User: What surface does this antibody Fv cover on its target, a CheY-like chemotaxis protein from Flavobacteriales?

Target: MSYHRILQIDDDSDDCELFLEALEAVSTVNYTAIYNPIEALRKLLQKEIEPDIIFLDLNMPIMSGIEFLTEIKKDIKLREIPIIIYSTSQLEDIIREAKEYGAQDFISKPNNFNELKNILKQYVVAD

Starting design: VH: QVQLVQSGAEVKKPGASVKVSCKAFGYTFIDYTMHWVRQAPGQGLEWVGWIYPELDITNYAQKFQGRVTMTRDTSISTAYMELSRLRSDDTAVYYCARQDNDYFPLAIWGQGTMVTVSS VL: DIQMTQSPSSVSASVGDRVTIACRASESIRSYLNWYQQRPGKAPQLLIYAASSLQSGVPSRFSGSGSGTDFTLTINSLQPEDFATYYCQQAGLNPYTFGGGTKLEIK

Computed backbone of the complex, before any changes:
Amino acid sequence: MSYHRILQIDDDSDDCELFLEALEAVSTVNYTAIYNPIEALRKLLQKEIEPDIIFLDLNMPIMSGIEFLTEIKKDIKLREIPIIIYSTSQLEDIIREAKEYGAQDFISKPNNFNELKNILKQYVVAD
Amino acid sequence: QVQLVQSGAEVKKPGASVKVSCKAFGYTFIDYTMHWVRQAPGQGLEWVGWIYPELDITNYAQKFQGRVTMTRDTSISTAYMELSRLRSDDTAVYYCARQDNDYFPLAIWGQGTMVTVSS
Amino acid sequence: DIQMTQSPSSVSASVGDRVTIACRASESIRSYLNWYQQRPGKAPQLLIYAASSLQSGVPSRFSGSGSGTDFTLTINSLQPEDFATYYCQQAGLNPYTFGGGTKLEIK
Repeated sequence: MSYHRILQIDDDSDDCELFLEALEAVSTVNYTAIYNPIEALRKLLQKEIEPDIIFLDLNMPIMSGIEFLTEIKKDIKLREIPIIIYSTSQLEDIIREAKEYGAQDFISKPNNFNELKNILKQYVVAD
Repeated sequence: QVQLVQSGAEVKKPGASVKVSCKAFGYTFIDYTMHWVRQAPGQGLEWVGWIYPELDITNYAQKFQGRVTMTRDTSISTAYMELSRLRSDDTAVYYCARQDNDYFPLAIWGQGTMVTVSS
Repeated sequence: DIQMTQSPSSVSASVGDRVTIACRASESIRSYLNWYQQRPGKAPQLLIYAASSLQSGVPSRFSGSGSGTDFTLTINSLQPEDFATYYCQQAGLNPYTFGGGTKLEIK
């Protein structure tokens, strides 16, 4: 499946900029970054943004990615949006926990730009 | 001017509950997360939890899970913290503190509410 | 939970001295490190946020540095009003955690 409206939730603006650069290199999809998870949750609930996929960091101030998953899954329409964890963590316990809380997939942040582009193609380039 | 004004001192017996209020002035109450932090006499600062008033979302320190409830009344710009099944080691000054939206420091503090738990 | 280790626990100094206070996090908090001053009987007051950014109204003799796990608060010319307890606090991960405090006393 090819997605067209990407939301990234990550407090690290450098990671968001790199993600966007890679995304633009492989697609022309719509992209929104939100650095504050509470702001993201508010905008989603109020339909100010309507993504078809979310890339979610785990380690954020105020509300972790797991806490964000817990809140978004309470809403009957929002819980249908695929959520991909995009995090620096590689710990298997953390991966398992994220999937138990309803993350569709878990991606460890790659350490080079070409790898990031190849990862993003899987979501935004039609087969 | 931006400020937080808390309710007055409380003296309670073990097993009772206490509810501390924190009224916000000079800013849009629902736009900012409110934290609660306590300080036992002669001790350091201990985080209790936070509430985001617009969405009524709370997060509590594990130590207080099951004993603390944070609420708000948006019509009077007031946050509340209720702590139940009080013990003598709950004796502390309880502060409310407003989190700023950039980098999330606790930039505005209430004056504190002394809660004394004694038999 | 991220543990915050503050050192020293107390320091004696004279007006005009330069004092440094260290704060170490048990894991990286990037730059989400805040410093607070608490005078006796008063609520804490924010001094430094984001490791090195000076809060509005705070004198320029206060400065912060560091990133990752190791952070420092520096007071460059102590004034009588600076004798207080100083706390570091991490805001990088929930739950927020505080250092144990450093009491700065007049020599």

Model: It covers a hydrophobic patch formed by target loop residues P61, I62 and M63 and helical residues I38, L41 and L45. Around it lie the target's polar D11, N36, R42, Q46, N59, E67 and E71. Numbering runs sequentially along each chain, without an antibody scheme. All structures and binding outcomes here are computed, not measured.

User: The first trial makes heavy-chain Y52W and E54R. Y52 rests on target I38, while E54 lies against target R42 and hydrogen-bonds to Q46. Should I worry about binding?

Model: Yes, it is predicted to worsen. W52 adds target L41, but R54 loses the Q46 bond, and heavy-chain W50 and N59 lose hydrogen bonds too, despite some new contacts elsewhere. Placing arginine beside target R42 may cause repulsion, though neither substitution is tested alone.

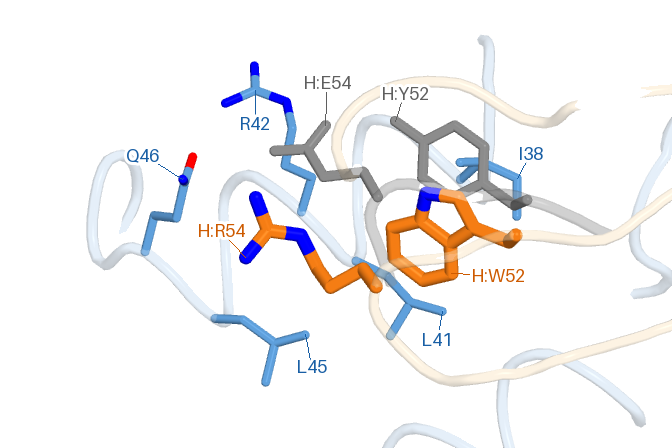
Heavy-chain Y52W and E54R near target I38, R42 and Q46, with old side chains gray, new ones orange and target residues blue. Here and below, any dashes link polar atoms that lie close in one sampled model; some don't hold up in repeat predictions, and the text doesn't count them.

User: Give me a call on heavy-chain Q99L with light-chain R30Y: keep, cut, or indifferent? Q99 touches target I62; R30 forms a salt bridge with target D11 and bonds to the target's N59 backbone.

Model: Cut; predicted binding is much worse. The variant cannot be placed reliably, so its contacts are unknown. Losing the positive charge beside target D11 is a plausible cause.

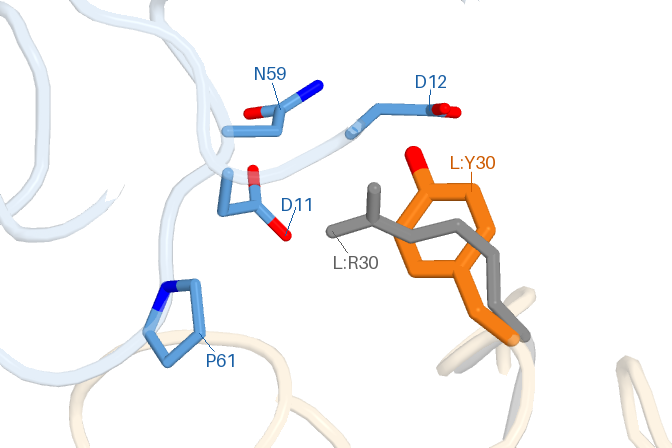
Light-chain R30Y, overlaid on the earlier design's pose, near target D11, D12 and N59.

User: Weaker or stronger with heavy-chain Q99L and Y103D? Q99 sits against target I62, and Y103 has no consistent target contact.

Model: Stronger, by prediction, so both enter the working design. L99 still touches target I62, and D103 makes no stable contact. Heavy-chain T33 gains contact with I62 as F104 loses it, and light-chain N94 and Y96 bond to its backbone. Leucine may suit this nonpolar spot, although the credit cannot be divided. Light-chain R30Y now looks the likelier cause of the previous loss.

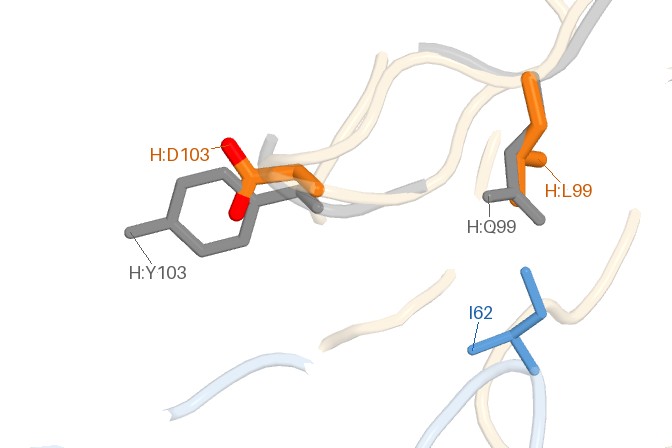
Heavy-chain Q99L and Y103D with target I62.

User: Quick sanity check on heavy-chain W50F and L99Q: gain, loss, or wash? W50 lies on target I38 and I62, and L99 on I62.

Model: A predicted loss. Both new residues touch target I62, but F50 misses I38, and heavy-chain T33 leaves I62. A smaller ring and a more polar neighbor probably cover the patch less well.

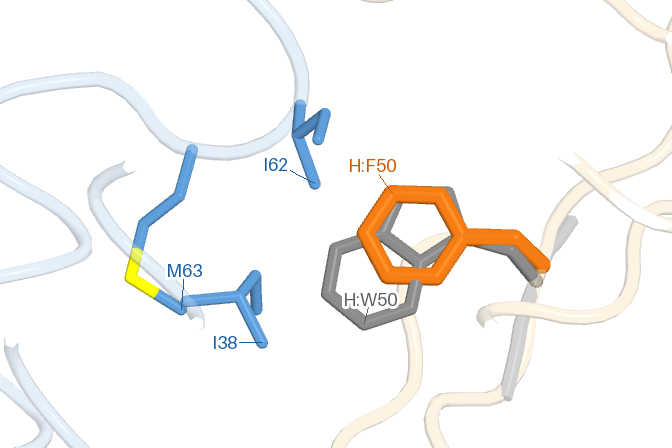
Heavy-chain W50F beside target I38, I62 and M63.

User: Heavy-chain F104, in CDR-H3, rests on target P61. Would you keep the F104E variant or drop it?

Model: Drop it; modelled binding suffers badly, and no reliable pose emerges. Aromatic rings stack well on proline, whereas glutamate would likely bring an unpaired charge onto a nonpolar surface.

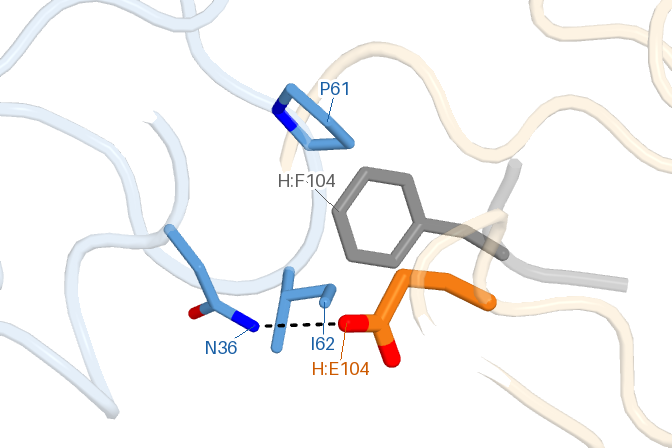
Heavy-chain F104E with target N36, P61 and I62.

User: Heavy-chain Y52 touches target I38, and heavy-chain I57 touches target E71. Should I worry about Y52F with I57K?

Model: Yes, binding is expected to weaken. F52 adds target R42, and K57 reaches target M63 and forms a salt bridge with E71. Heavy-chain N101 gains a bond to target N36, but heavy-chain N59 loses its bond to target E67. The salt bridge may not repay the cost of shedding water, or the tyrosine hydroxyl may matter.

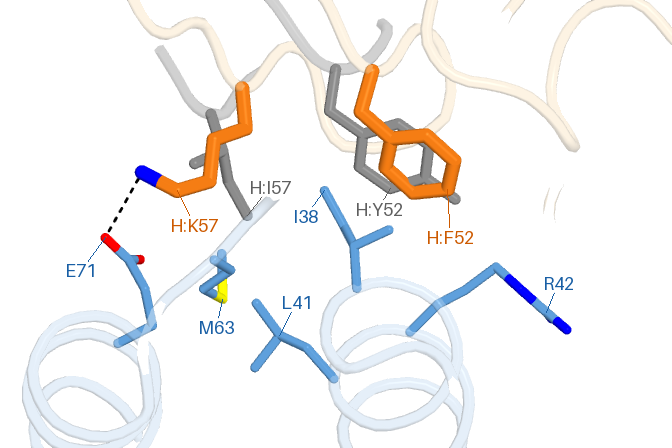
Heavy-chain Y52F and I57K near target I38, R42, M63 and E71.

User: Light-chain G92, in CDR-L3, only grazes target M60 and P61. Your call on G92R: keep, cut, or indifferent?

Model: Keep; predicted binding improves, and G92R joins the working design. R92 lies against target N59 and takes over the bond to its backbone from light-chain R30, which now touches target D12. The long side chain probably fills space that glycine leaves empty, and its charge may suit this acidic edge.

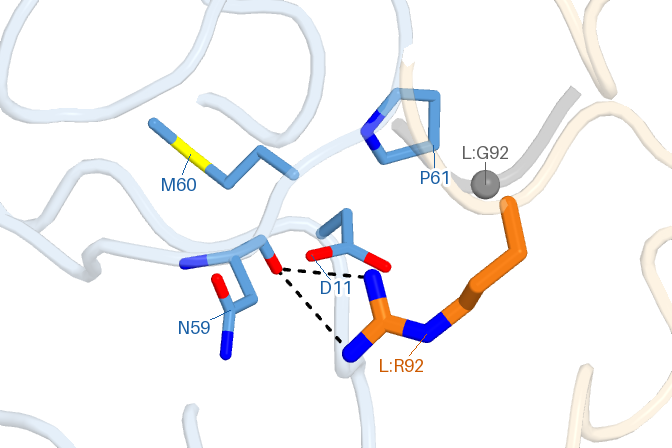
Light-chain G92R with target D11, N59, M60 and P61.

User: Weaker or stronger with heavy-chain L99F and light-chain Y96D? L99 presses on target I62, and Y96 hydrogen-bonds to that residue's backbone.

Model: Much weaker in the prediction. F99 still touches target I62, but D96 has no lasting contact, and new contacts from light-chain Y32 and N94 do not compensate. Aspartate is probably too short to replace the tyrosine's bond, and phenylalanine may crowd the site.

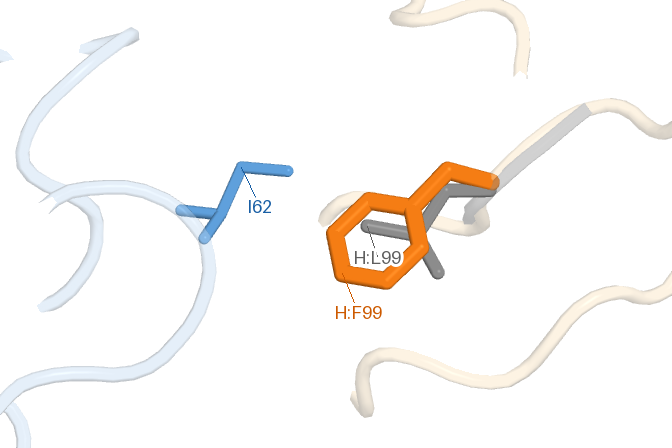
Heavy-chain L99F beside target I62.

User: Heavy-chain N59 hydrogen-bonds to target E67, and heavy-chain L99 touches target I62. N59R with L99Y: gain, loss, or wash?

Model: A large predicted loss. R59 forms a salt bridge with target E67, but Y99 only brushes target N36 and I62, and heavy-chain N101 loses its backbone bond to N36. Both variants with a ring at heavy-chain 99 fare poorly, which suggests limited room, though each carries another substitution.

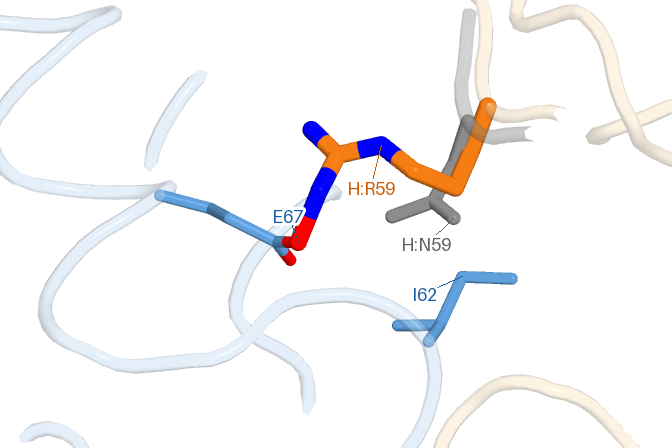
Heavy-chain N59R near target I62 and E67.

User: Heavy-chain I57, in CDR-H2, sits against target M63 and E71. Would you keep I57Y or drop it?

Model: Drop it; computed binding falls sharply. Y57 retains both contacts and adds target L41, while heavy-chain E54 gains a salt bridge to target R42. However, heavy-chain W50 loses its bond to the target's I62 backbone. The ring may disturb its neighbors, but the contacts hardly explain so large a fall.

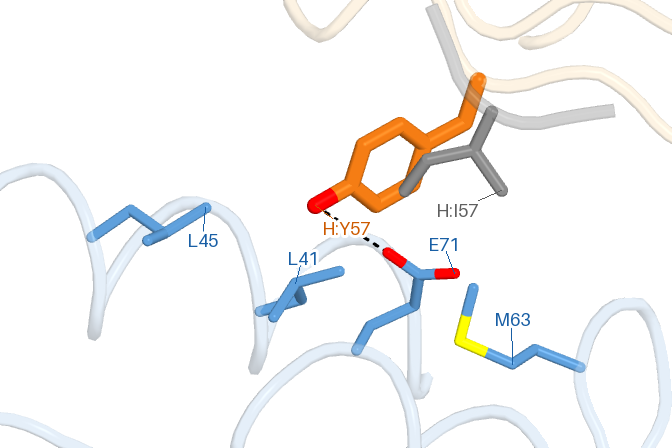
Heavy-chain I57Y among target L41, L45, M63 and E71.

User: Should I worry about heavy-chain W50L with light-chain R92H? W50 lies on target I62 and R92 on target N59, each bonding to its partner's backbone.

Model: Yes, binding is predicted to worsen greatly. L50 scarcely reaches target I62, and H92 only skims target N59, M60 and P61. Both backbone bonds disappear, so the shorter side chains probably loosen the hold on this loop at two points.

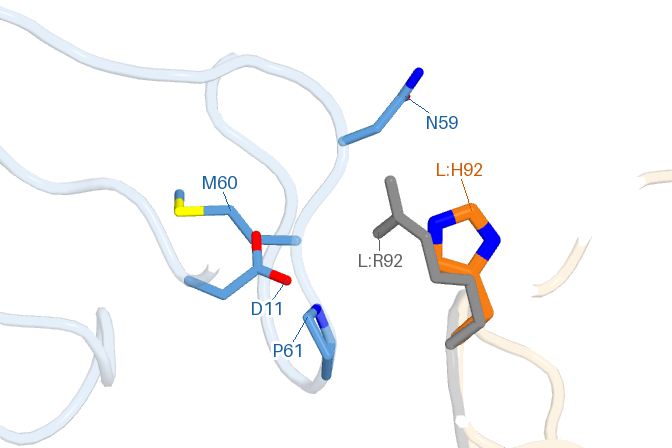
Light-chain R92H with target D11, N59, M60 and P61.

User: Heavy-chain F104 covers target N36, P61 and I62, and light-chain R92 holds target N59. Keep, cut, or indifferent on F104N with R92Y?

Model: Cut; modelled binding is far poorer. N104 touches only target I62. Y92 rests on target N59 and P61 without the backbone bond, and heavy-chain N101 loses its bond to target N36. As with F104E, removing the ring from P61 is a likely cost, though R92Y may contribute.

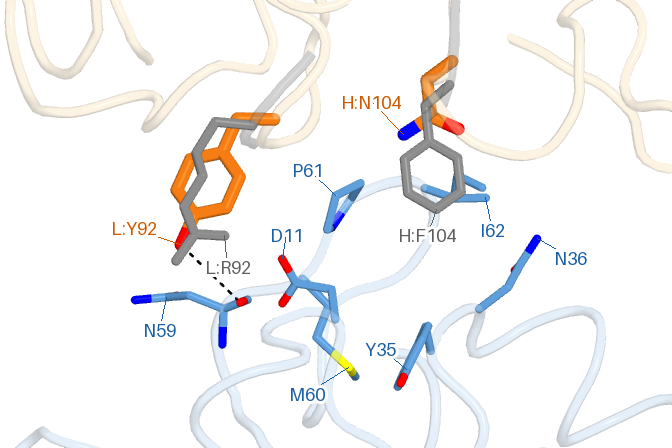
Heavy-chain F104N and light-chain R92Y near target N36, N59, P61 and I62.

User: Weaker or stronger with light-chain R30H and N94P? R30 forms salt bridges with target D11 and D12, and N94 bonds to the target's I62 backbone.

Model: Far weaker, as predicted, with a pose too uncertain to read. Mostly neutral histidine would be a poor partner for the aspartates, echoing R30Y, and proline may also distort CDR-L3.

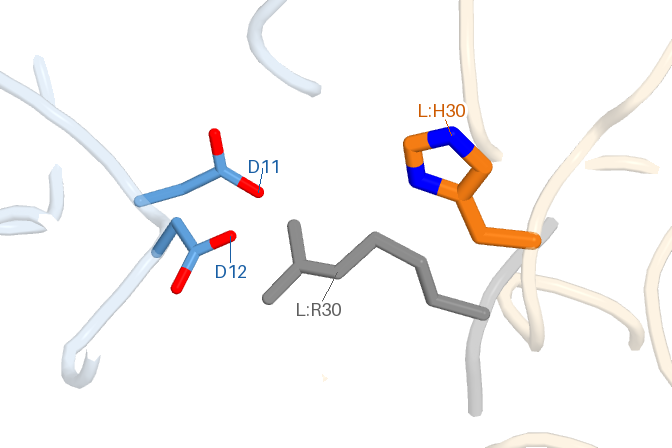
Light-chain R30H beside target D11 and D12.

User: Light-chain Y32, in CDR-L1, hydrogen-bonds to target D11 and leans on P61. Quick check on Y32I: gain, loss, or wash?

Model: A loss in predicted binding. I32 makes only marginal contact with either residue. Tyrosine seems to do two jobs here, offering a hydroxyl to the acid and a ring to the proline, and isoleucine has neither group.

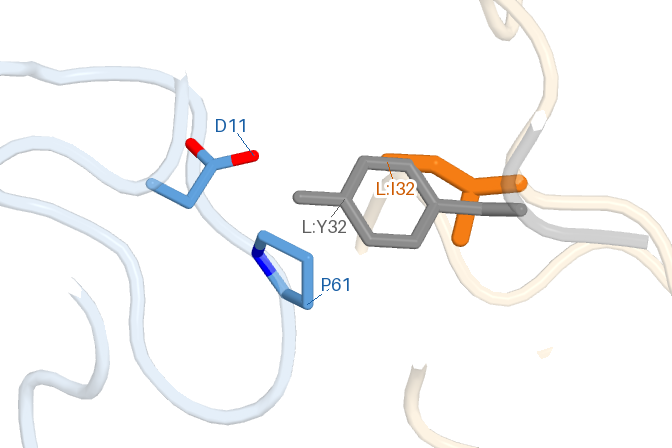
Light-chain Y32I with target D11 and P61.

User: Would you keep or drop heavy-chain A107D with light-chain N94V? A107 has no regular target contact, and N94 bonds to the target's I62 backbone.

Model: Keep it; binding is predicted to improve, and both pass into the working design. V94 trades the hydrogen bond for packing against target I62, and heavy-chain W50 replaces I57 on target M63. Valine may complete the hydrophobic wall around I62. D107 makes no stable contact, but an indirect contribution remains possible.

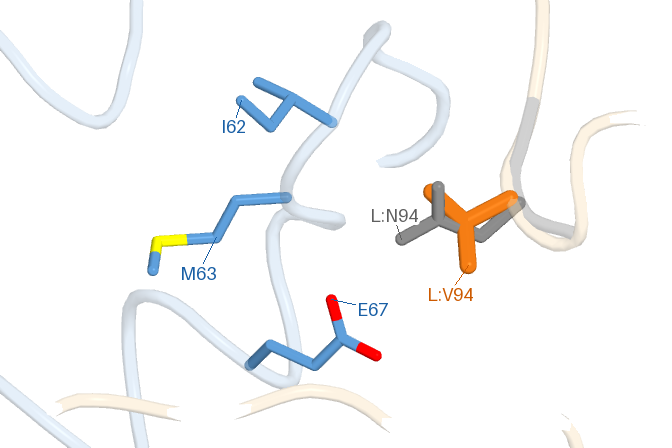
Light-chain N94V near target I62, M63 and E67.

User: Light-chain A91 just brushes target P61. Should I worry about A91L?

Model: Yes, expected binding drops steeply. L91 still only brushes P61. Heavy-chain T33, W50 and F104 lose contact with target I62, M63 and N36 respectively, although heavy-chain I57 regains M63. The added bulk probably displaces neighboring binder loops.

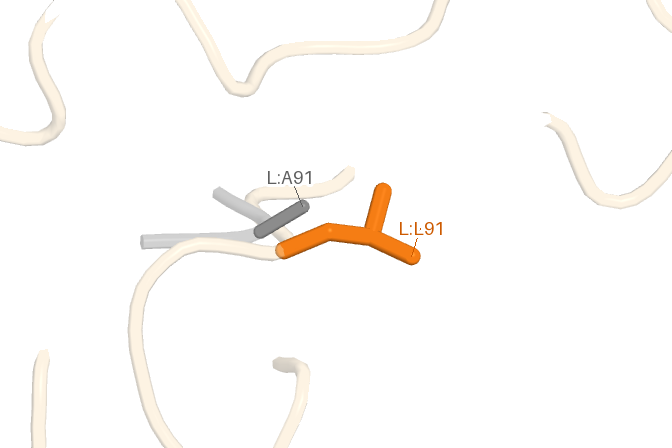
Light-chain A91L, with no target residue near enough to be drawn.

User: Which design comes out best overall?

Model: The working design with heavy-chain Q99L, Y103D and A107D and light-chain G92R and N94V. It is predicted to bind far better than the start, with a confidently modelled interface.

Final design: VH: QVQLVQSGAEVKKPGASVKVSCKAFGYTFIDYTMHWVRQAPGQGLEWVGWIYPELDITNYAQKFQGRVTMTRDTSISTAYMELSRLRSDDTAVYYCARLDNDDFPLDIWGQGTMVTVSS VL: DIQMTQSPSSVSASVGDRVTIACRASESIRSYLNWYQQRPGKAPQLLIYAASSLQSGVPSRFSGSGSGTDFTLTINSLQPEDFATYYCQQARLVPYTFGGGTKLEIK

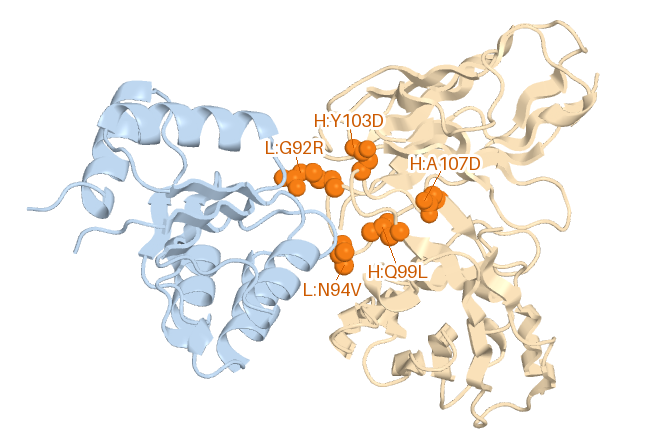
The whole final complex, with the target pale blue, the binder pale orange and side chains that differ from the start as orange spheres.

User: What does this target want from a binder?

Model: The predictions favor a snug hydrophobic enclosure for target I62, built from heavy-chain T33, W50 and L99 and light-chain V94. They also favor hydrogen bonds to that loop's backbone, from heavy-chain W50 and light-chain Y96 to target I62 and from light-chain R92 to target N59. Target P61 suits the aromatic rings of heavy-chain F104 and light-chain Y32, while target D11 and D12 suit the positive charge of light-chain R30. Single substitutions support heavy-chain I57 and F104 and light-chain Y32, A91 and R92; the other preferences rest on paired substitutions or contacts alone.

The predictions disfavor extra bulk at light-chain 91 and heavy-chain 57, and probably rings at heavy-chain 99 or a positive charge facing target R42. They also argue against shortening the side chains that hold the central loop, or giving up existing hydrogen bonds for salt bridges to target E67 and E71.